Mutations in a minibinder against a Chroococcidiopsis DUF6876 protein

The target is a DUF6876 domain-containing protein from Chroococcidiopsis: MNDCQTTELTRELLAQFRGTTLFYPHPSQHFLCTEGVCYLVEKSSAQWLLDAIASYQPFLRKDPYLRHCQHWQLTVDIDRSAKLMCAKGFINAAVVEKIERTDFPLSELELYLVDGILQLSTEYCCT

The starting minibinder is: VEEEIERIIRRLPGMSVSRAEARLRALERRLREAGYSPEEENRLVFKYYRRARRAIEALRRSQ

This is the structural model for those sequences.
């Protein structure tokens, strides 16, 4: 009974991560992850999300606008389908990947990949 | 230049979706023409990106 409550991911639990000096490499070696990203992956079984983001890095590195700064967004609809997007500019996307089904626990997640460090929105953006 | 970006983003909620998108495309062109390096341009856009995208998404839901 108690295990579900202690392992459930919430936006409040993610918000406690405000930045870190410890970084952990993704197996692909395309980027490092903050403690907050590692917590997210562990609690939501979201290694697939990091793997997907990593898979696009060889392509995205060719674009000078995306080489150093990327905003990634995952949205999950009521029917459990999802969309993974990497923004380009104000209104366009460099990546749009449709996901048929996911058990990801939040309806929306934003990640920032900045200067090779993947981090939660609360760890990157103080504004 | 940031004052201009701020003014445009503040006005997005009162537009049609197609007008809002056109304003943002024009802003992107003007930033490109201003001579920023790609990294500088992207960091500038990145600072305001979340607000702009949220405004567009809200317009799409309402229209």
């Amino acid at each position: 009974m108690n295990d579900c409550q202690t392992t459930e991911l919430t936006r409040e639990l993610l918000a406690q991560f405000r930045g870190t000096t410890l970084f952990y490499p993704h197996p692909s070696q395309h980027f490092l992850c903050t403690e907050g990203v590692c917590y997210l992956v562990e609690k939501s079984s979201a290694q697939w999300l990091l793997d997907a983001i990593a898979s696009y890095q060889p392509f995205l590195r060719k674009d000078p606008y995306l080489r150093h700064c990327q905003h990634w967004q995952l949205t999950v609809d009521i029917d459990r389908s999802a969309k993974l997007m990497c923004a380009k500019g104000f209104i366009n996307a460099a990546v749009v990947e449709k996901i048929e089904r996911t058990d990801f626990p939040l309806s929306e997640l934003e990640l920032y990949l900045v200067d090779g460090i993947l981090q939660l929105s609360t760890e990157y953006c103080c504004t | 230049v940031e004052e201009e970006i701020e003014r445009i983003i503040r006005r997005l909620p009162g537009m049609s979706v197609s007008r809002a998108e056109a304003r943002l495309r024009a802003l992107e062109r003007r930033l490109r023409e201003a001579g920023y390096s790609p990294e500088e341009e992207n960091r500038l856009v990145f600072k305001y990106y979340r607000r702009a995208r949220r405004a567009i998404e809200a317009l799409r839901r309402s229209q």

All structures and outcomes here come from computational prediction, and none has been measured in an assay.

The first mutant, Y49D, replaces a tyrosine on binder helix 3 that lies against the target's His71, Ala87 and Phe90. Predicted affinity is much higher, and the mutation is kept. Asp49 hydrogen-bonds to His71, while binder Ile5 and Leu31 now reach Phe90. A smaller polar residue may let that ring settle deeper between the helices.

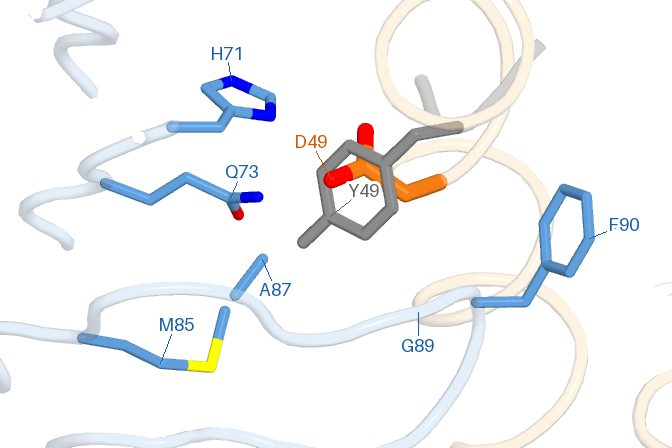
Y49D beside target His71, Ala87 and Phe90, with the old side chain gray, the new one orange and target residues blue. These views use one predicted model apiece and draw its polar contacts as dashes; the discussion ignores those that don't recur across predictions.

E21K/D49Q changes a helix 2 glutamate touching target Ile91 and the aspartate bonded to target His71. The pair raises predicted affinity and is carried forward. Lys21 still touches Ile91, Gln49 bonds to the backbone of target Gly89, and binder Arg43 regains a salt bridge to target Asp115. These polar contacts may help, but neither mutation can be credited alone.

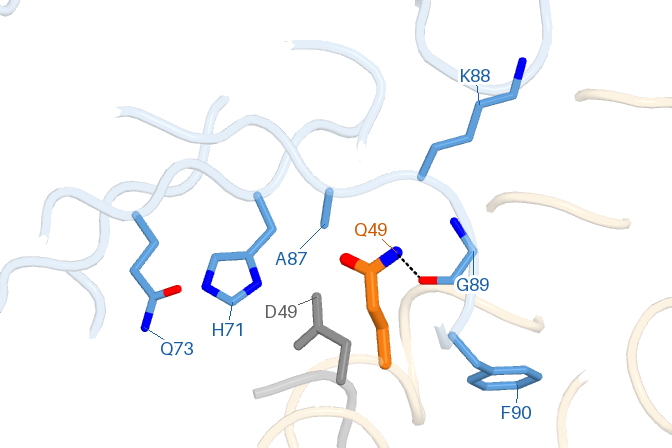
D49Q with target His71, Gly89 and Phe90.

R43K/Q49M/R53E alters the binder's partners for target Asp115 and Gly89, plus Arg53, which bonds to the target backbone at Gly89, Phe90 and Asn92. Predicted affinity is much lower than for the best design so far. No reliable bound arrangement emerges, so the loss of several polar contacts is only a possible cause.

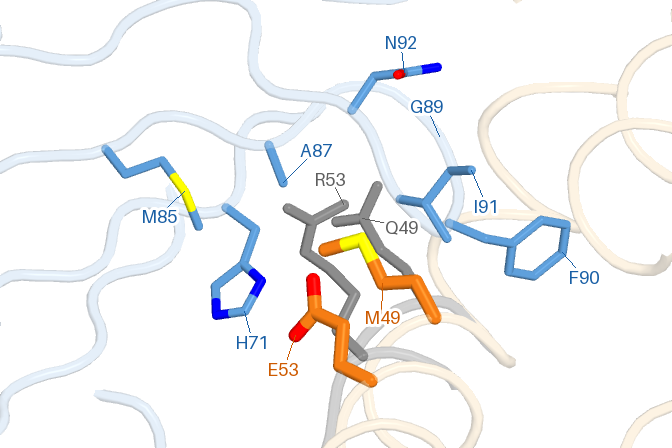
R53E and Q49M with target Gly89, Phe90 and Asn92.

L24N replaces a helix 2 leucine resting on target Phe90 and Ile91. Predicted affinity falls sharply. The binder docks differently, with Asn24 against target Leu22 and Tyr24 and bonded to the backbone of target Phe23. The original site probably needs a nonpolar partner for its two hydrophobic loop residues.

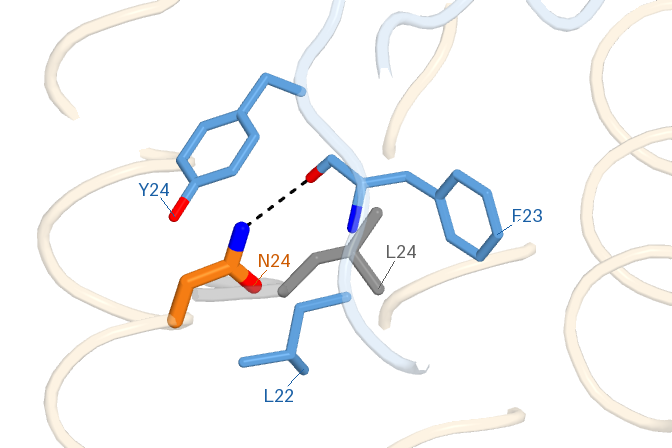
L24N with target Leu22, Phe23 and Tyr24, the old binder overlaid on the new pose.

R53Q removes the helix 3 arginine that bonds to the backbone of the target's Phe90 loop. Predicted affinity is essentially unchanged, and the design retains Arg53. Gln53 only grazes target His71, Ala87 and Phe90, suggesting that the arginine's hydrogen bonds bring little net benefit.

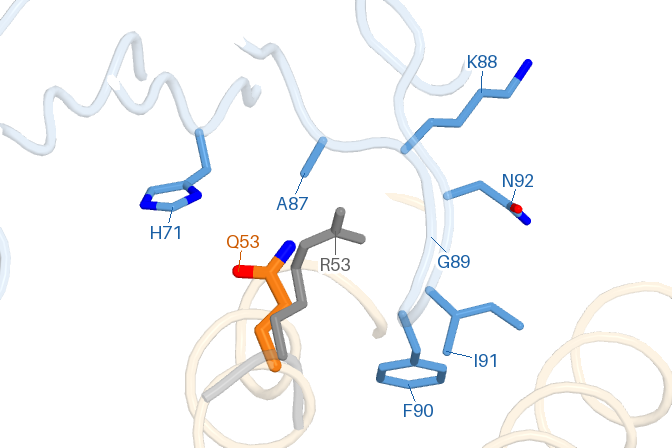
R53Q with target Ala87, Phe90 and Asn92.

In E39Y/V45L, both on helix 3, the outgoing glutamate touches target His68 and the valine touches target Gly89 and Phe90. This mutant has much lower predicted affinity. Tyr39 lies against target Asp115, Leu45 keeps only Phe90, and some contacts with target Pro64 and Tyr65 disappear. The added bulk may unseat this end of the helix.

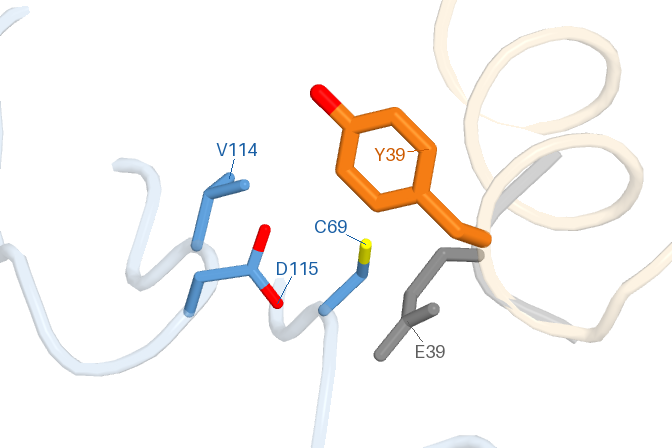
E39Y with target Cys69, Val114 and Asp115, the old binder overlaid on the new pose.

R43K/F46L/A52E changes the arginine paired with target Asp115, an alanine against target Phe90, and Phe46, which spans target Cys69, Gln70, His71, Tyr112, Val114 and Tyr124. A large drop in predicted affinity follows. The binder shifts, Leu46 reaches only Cys69 and His71, and neither Lys43 nor Glu52 holds a contact. Lost packing, the missing salt bridge and a charge near Phe90 could all contribute.

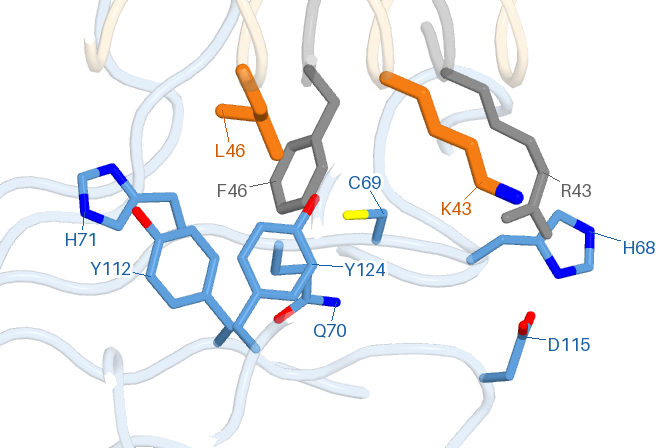
F46L and R43K with target Cys69, His71, Tyr112 and Asp115.

E28F/R50H replaces a helix 2 glutamate bonded to the backbone of target Phe90 and a helix 3 arginine paired with target Glu110. Predicted affinity is far lower, and the binder cannot be placed with confidence. Phenylalanine cannot make the glutamate's hydrogen bond, which may matter, but the two effects are not separated.

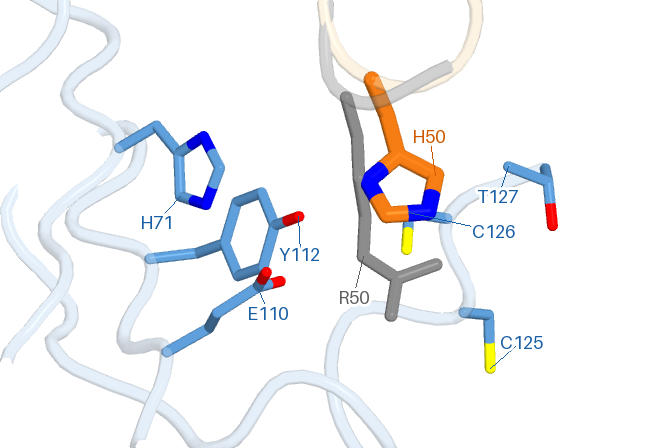
R50H with target His71, Glu110 and Tyr112.

L24I/N42M/A52F changes two binder residues touching target Phe90, along with Asn42, which bonds to the backbone of target Tyr65. The result is much lower predicted affinity, with no dependable model of the complex. Crowding around Phe90 and loss of the asparagine's bond are plausible causes.

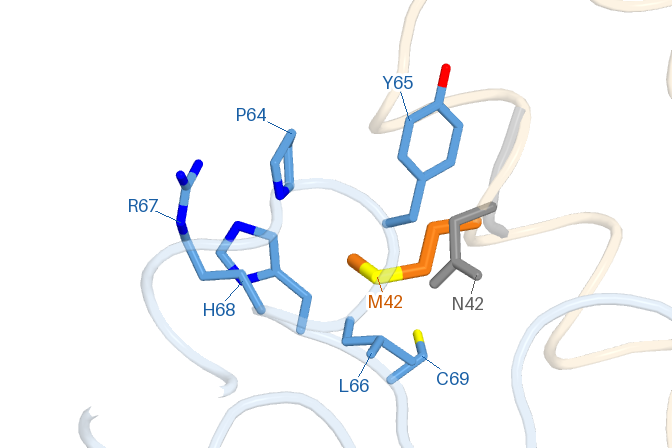
N42M with target Tyr65 and Cys69, the mutant overlaid on the earlier design's pose.

R53K/R54N exchanges two helix 3 arginines, the first bonded to the target's Phe90 loop and the second paired with target Glu108 and Glu110. Predicted affinity drops steeply. Lys53 makes only glancing contacts, and Asn54 has no stable partner. Since R53Q is tolerated, the lost Arg54 salt bridges are the likelier cause, though this is not tested alone.

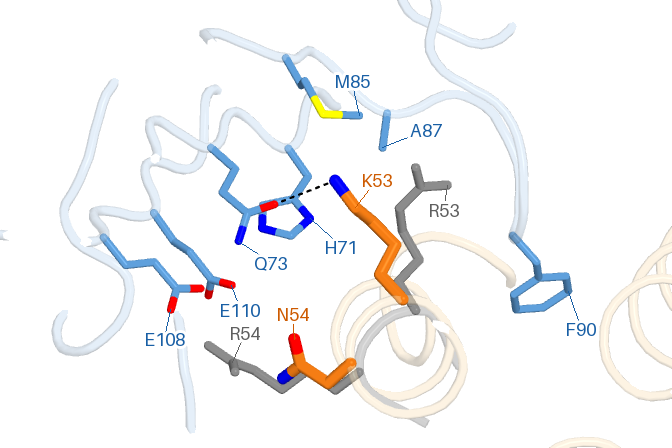
R53K and R54N with target Phe90, Glu108 and Glu110.

R43K/F46L/R53E again alters the binder's contacts with target Asp115, the patch around Tyr112 and the Phe90 loop. The combination leaves predicted affinity much lower. Lys43 touches target Cys69 without a salt bridge, Leu46 covers less of the patch, and Glu53 scarcely reaches the target. Every mutant containing R43K fares poorly, but each carries other mutations too.

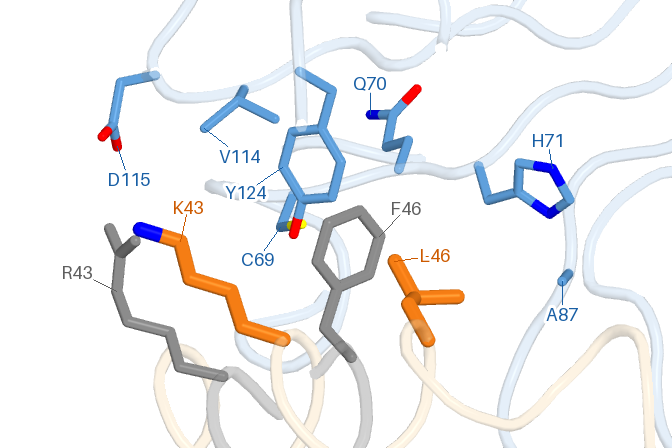
F46L and R43K with target Cys69, His71 and Asp115.

E39V replaces the glutamate lying against target His68, early in helix 3. Predicted affinity is lower. Val39 only brushes His68, and binder Arg43 loses its packing against target Cys69. The short, branched side chain probably lacks the necessary reach.

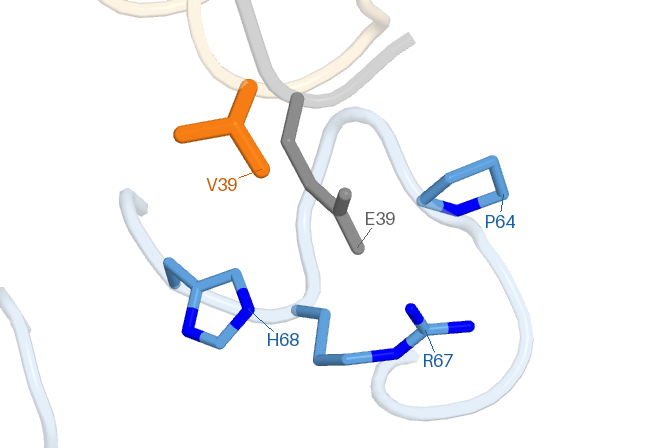
E39V with target Pro64, Arg67 and His68.

F46M swaps the helix 3 ring that covers the target strands around Cys69 and Tyr112. Predicted affinity rises, making this the best design so far. Met46 touches a smaller patch, target Cys69, Gln70 and Tyr112, while binder Asn42 gains a bond to the Cys69 backbone and binder Gln49 one to target His71. Flexible methionine may let its neighbors seat better while retaining reach that leucine lacks.

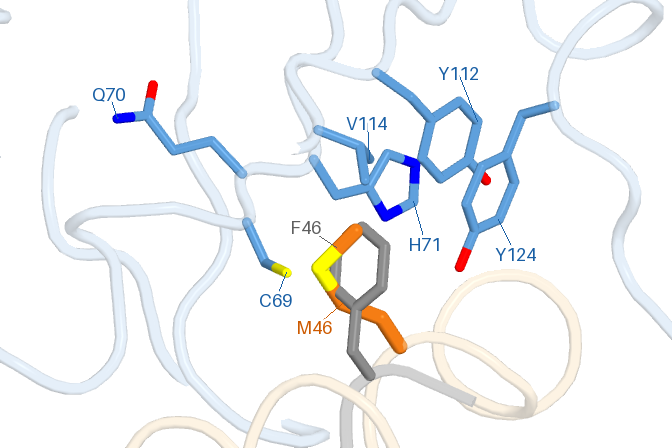
F46M with target Cys69, Gln70 and Tyr112.

V45L, now alone, enlarges the valine against target Gly89 and Phe90. It lowers predicted affinity. Leu45 loses Gly89, and binder Leu27 and Glu28 no longer pack against Phe90, suggesting that the extra bulk pushes the ring away from helix 2.

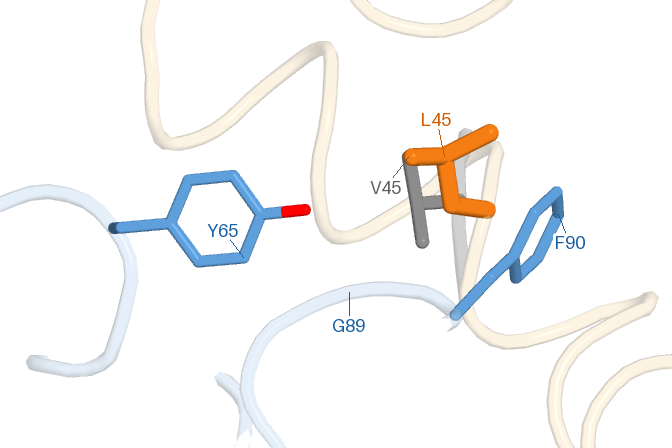
V45L with target Tyr65, Gly89 and Phe90.

Q49D/R50Y/R53I replaces a glutamine bonded to target His71 and Gly89, an arginine paired with target Glu110, and the arginine along the target's Phe90 loop. Predicted affinity is higher, and all three are kept. Asp49 bonds to His71, and Ile53 meets target Ile91. Tyr50 lies across target His71, Trp72, Gln73, Met85 and Ala87, making backbone hydrogen bonds. That broad contact may outweigh the lost salt bridge, although its share is not isolated.

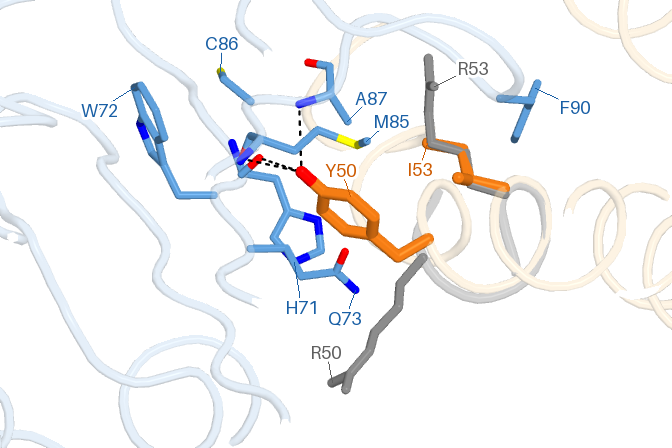
R50Y and R53I with target His71, Trp72, Met85 and Ala87, the old binder overlaid on the new pose.

A52I enlarges the helix 3 alanine beside target Phe90. Predicted affinity goes down. Ile52 still touches the ring, but binder Ile5 loses it, and binder Ile53 loses target Ile91. There seems to be room for only a small side chain here.

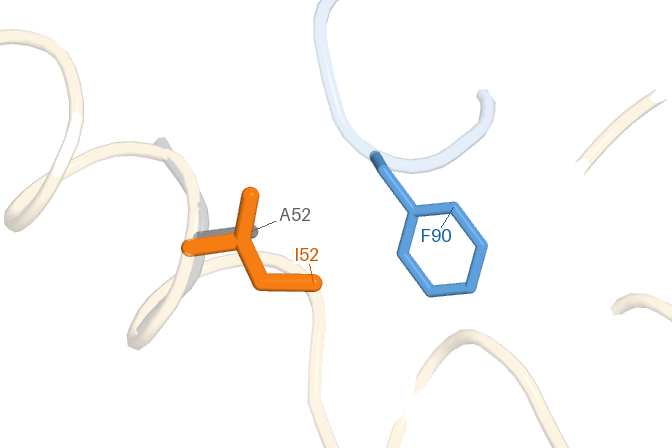
A52I with target Phe90.

The best design overall carries E21K/F46M/Y49D/R50Y/R53I and has much higher predicted affinity than the start, with a confidently modelled interface. Its sequence is: VEEEIERIIRRLPGMSVSRAKARLRALERRLREAGYSPEEENRLVMKYDYRAIRAIEALRRSQ

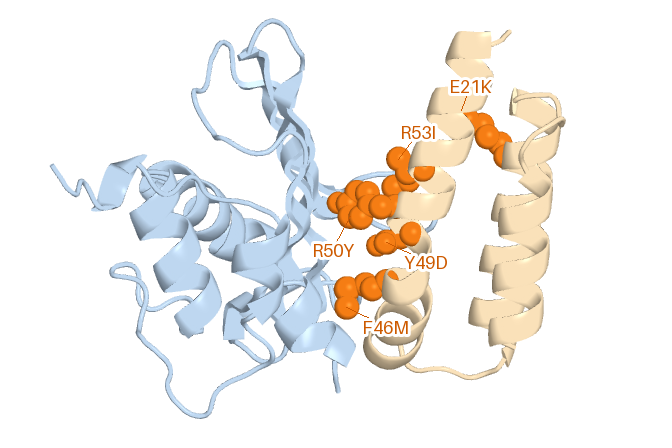
The final complex, with the target pale blue, the binder pale orange and side chains that differ from the start as orange spheres.

The predictions favor a snug, mostly nonpolar pocket for target Phe90, formed by binder Ile5, Leu24, Leu27, Leu31, Val45 and Ala52, with Glu28 bonding to the loop backbone. Against the target's strands, they favor flexible methionine at binder position 46, a modestly sized polar residue at 49 for target His71, and tyrosine at 50 in combination with Asp49 and Ile53. The best design also retains binder Glu39 against target His68, Asn42 bonded to the target backbone, and Arg43 and Arg54 facing the target's acidic residues. Position 53 can do without arginine.

The predictions argue against polar asparagine at binder position 24, added bulk at 45 or 52, and short valine at 39. Replacing Glu28, Asn42, Arg43 or Arg54, or placing leucine at 46, also looks risky, though that evidence comes only from combined mutations.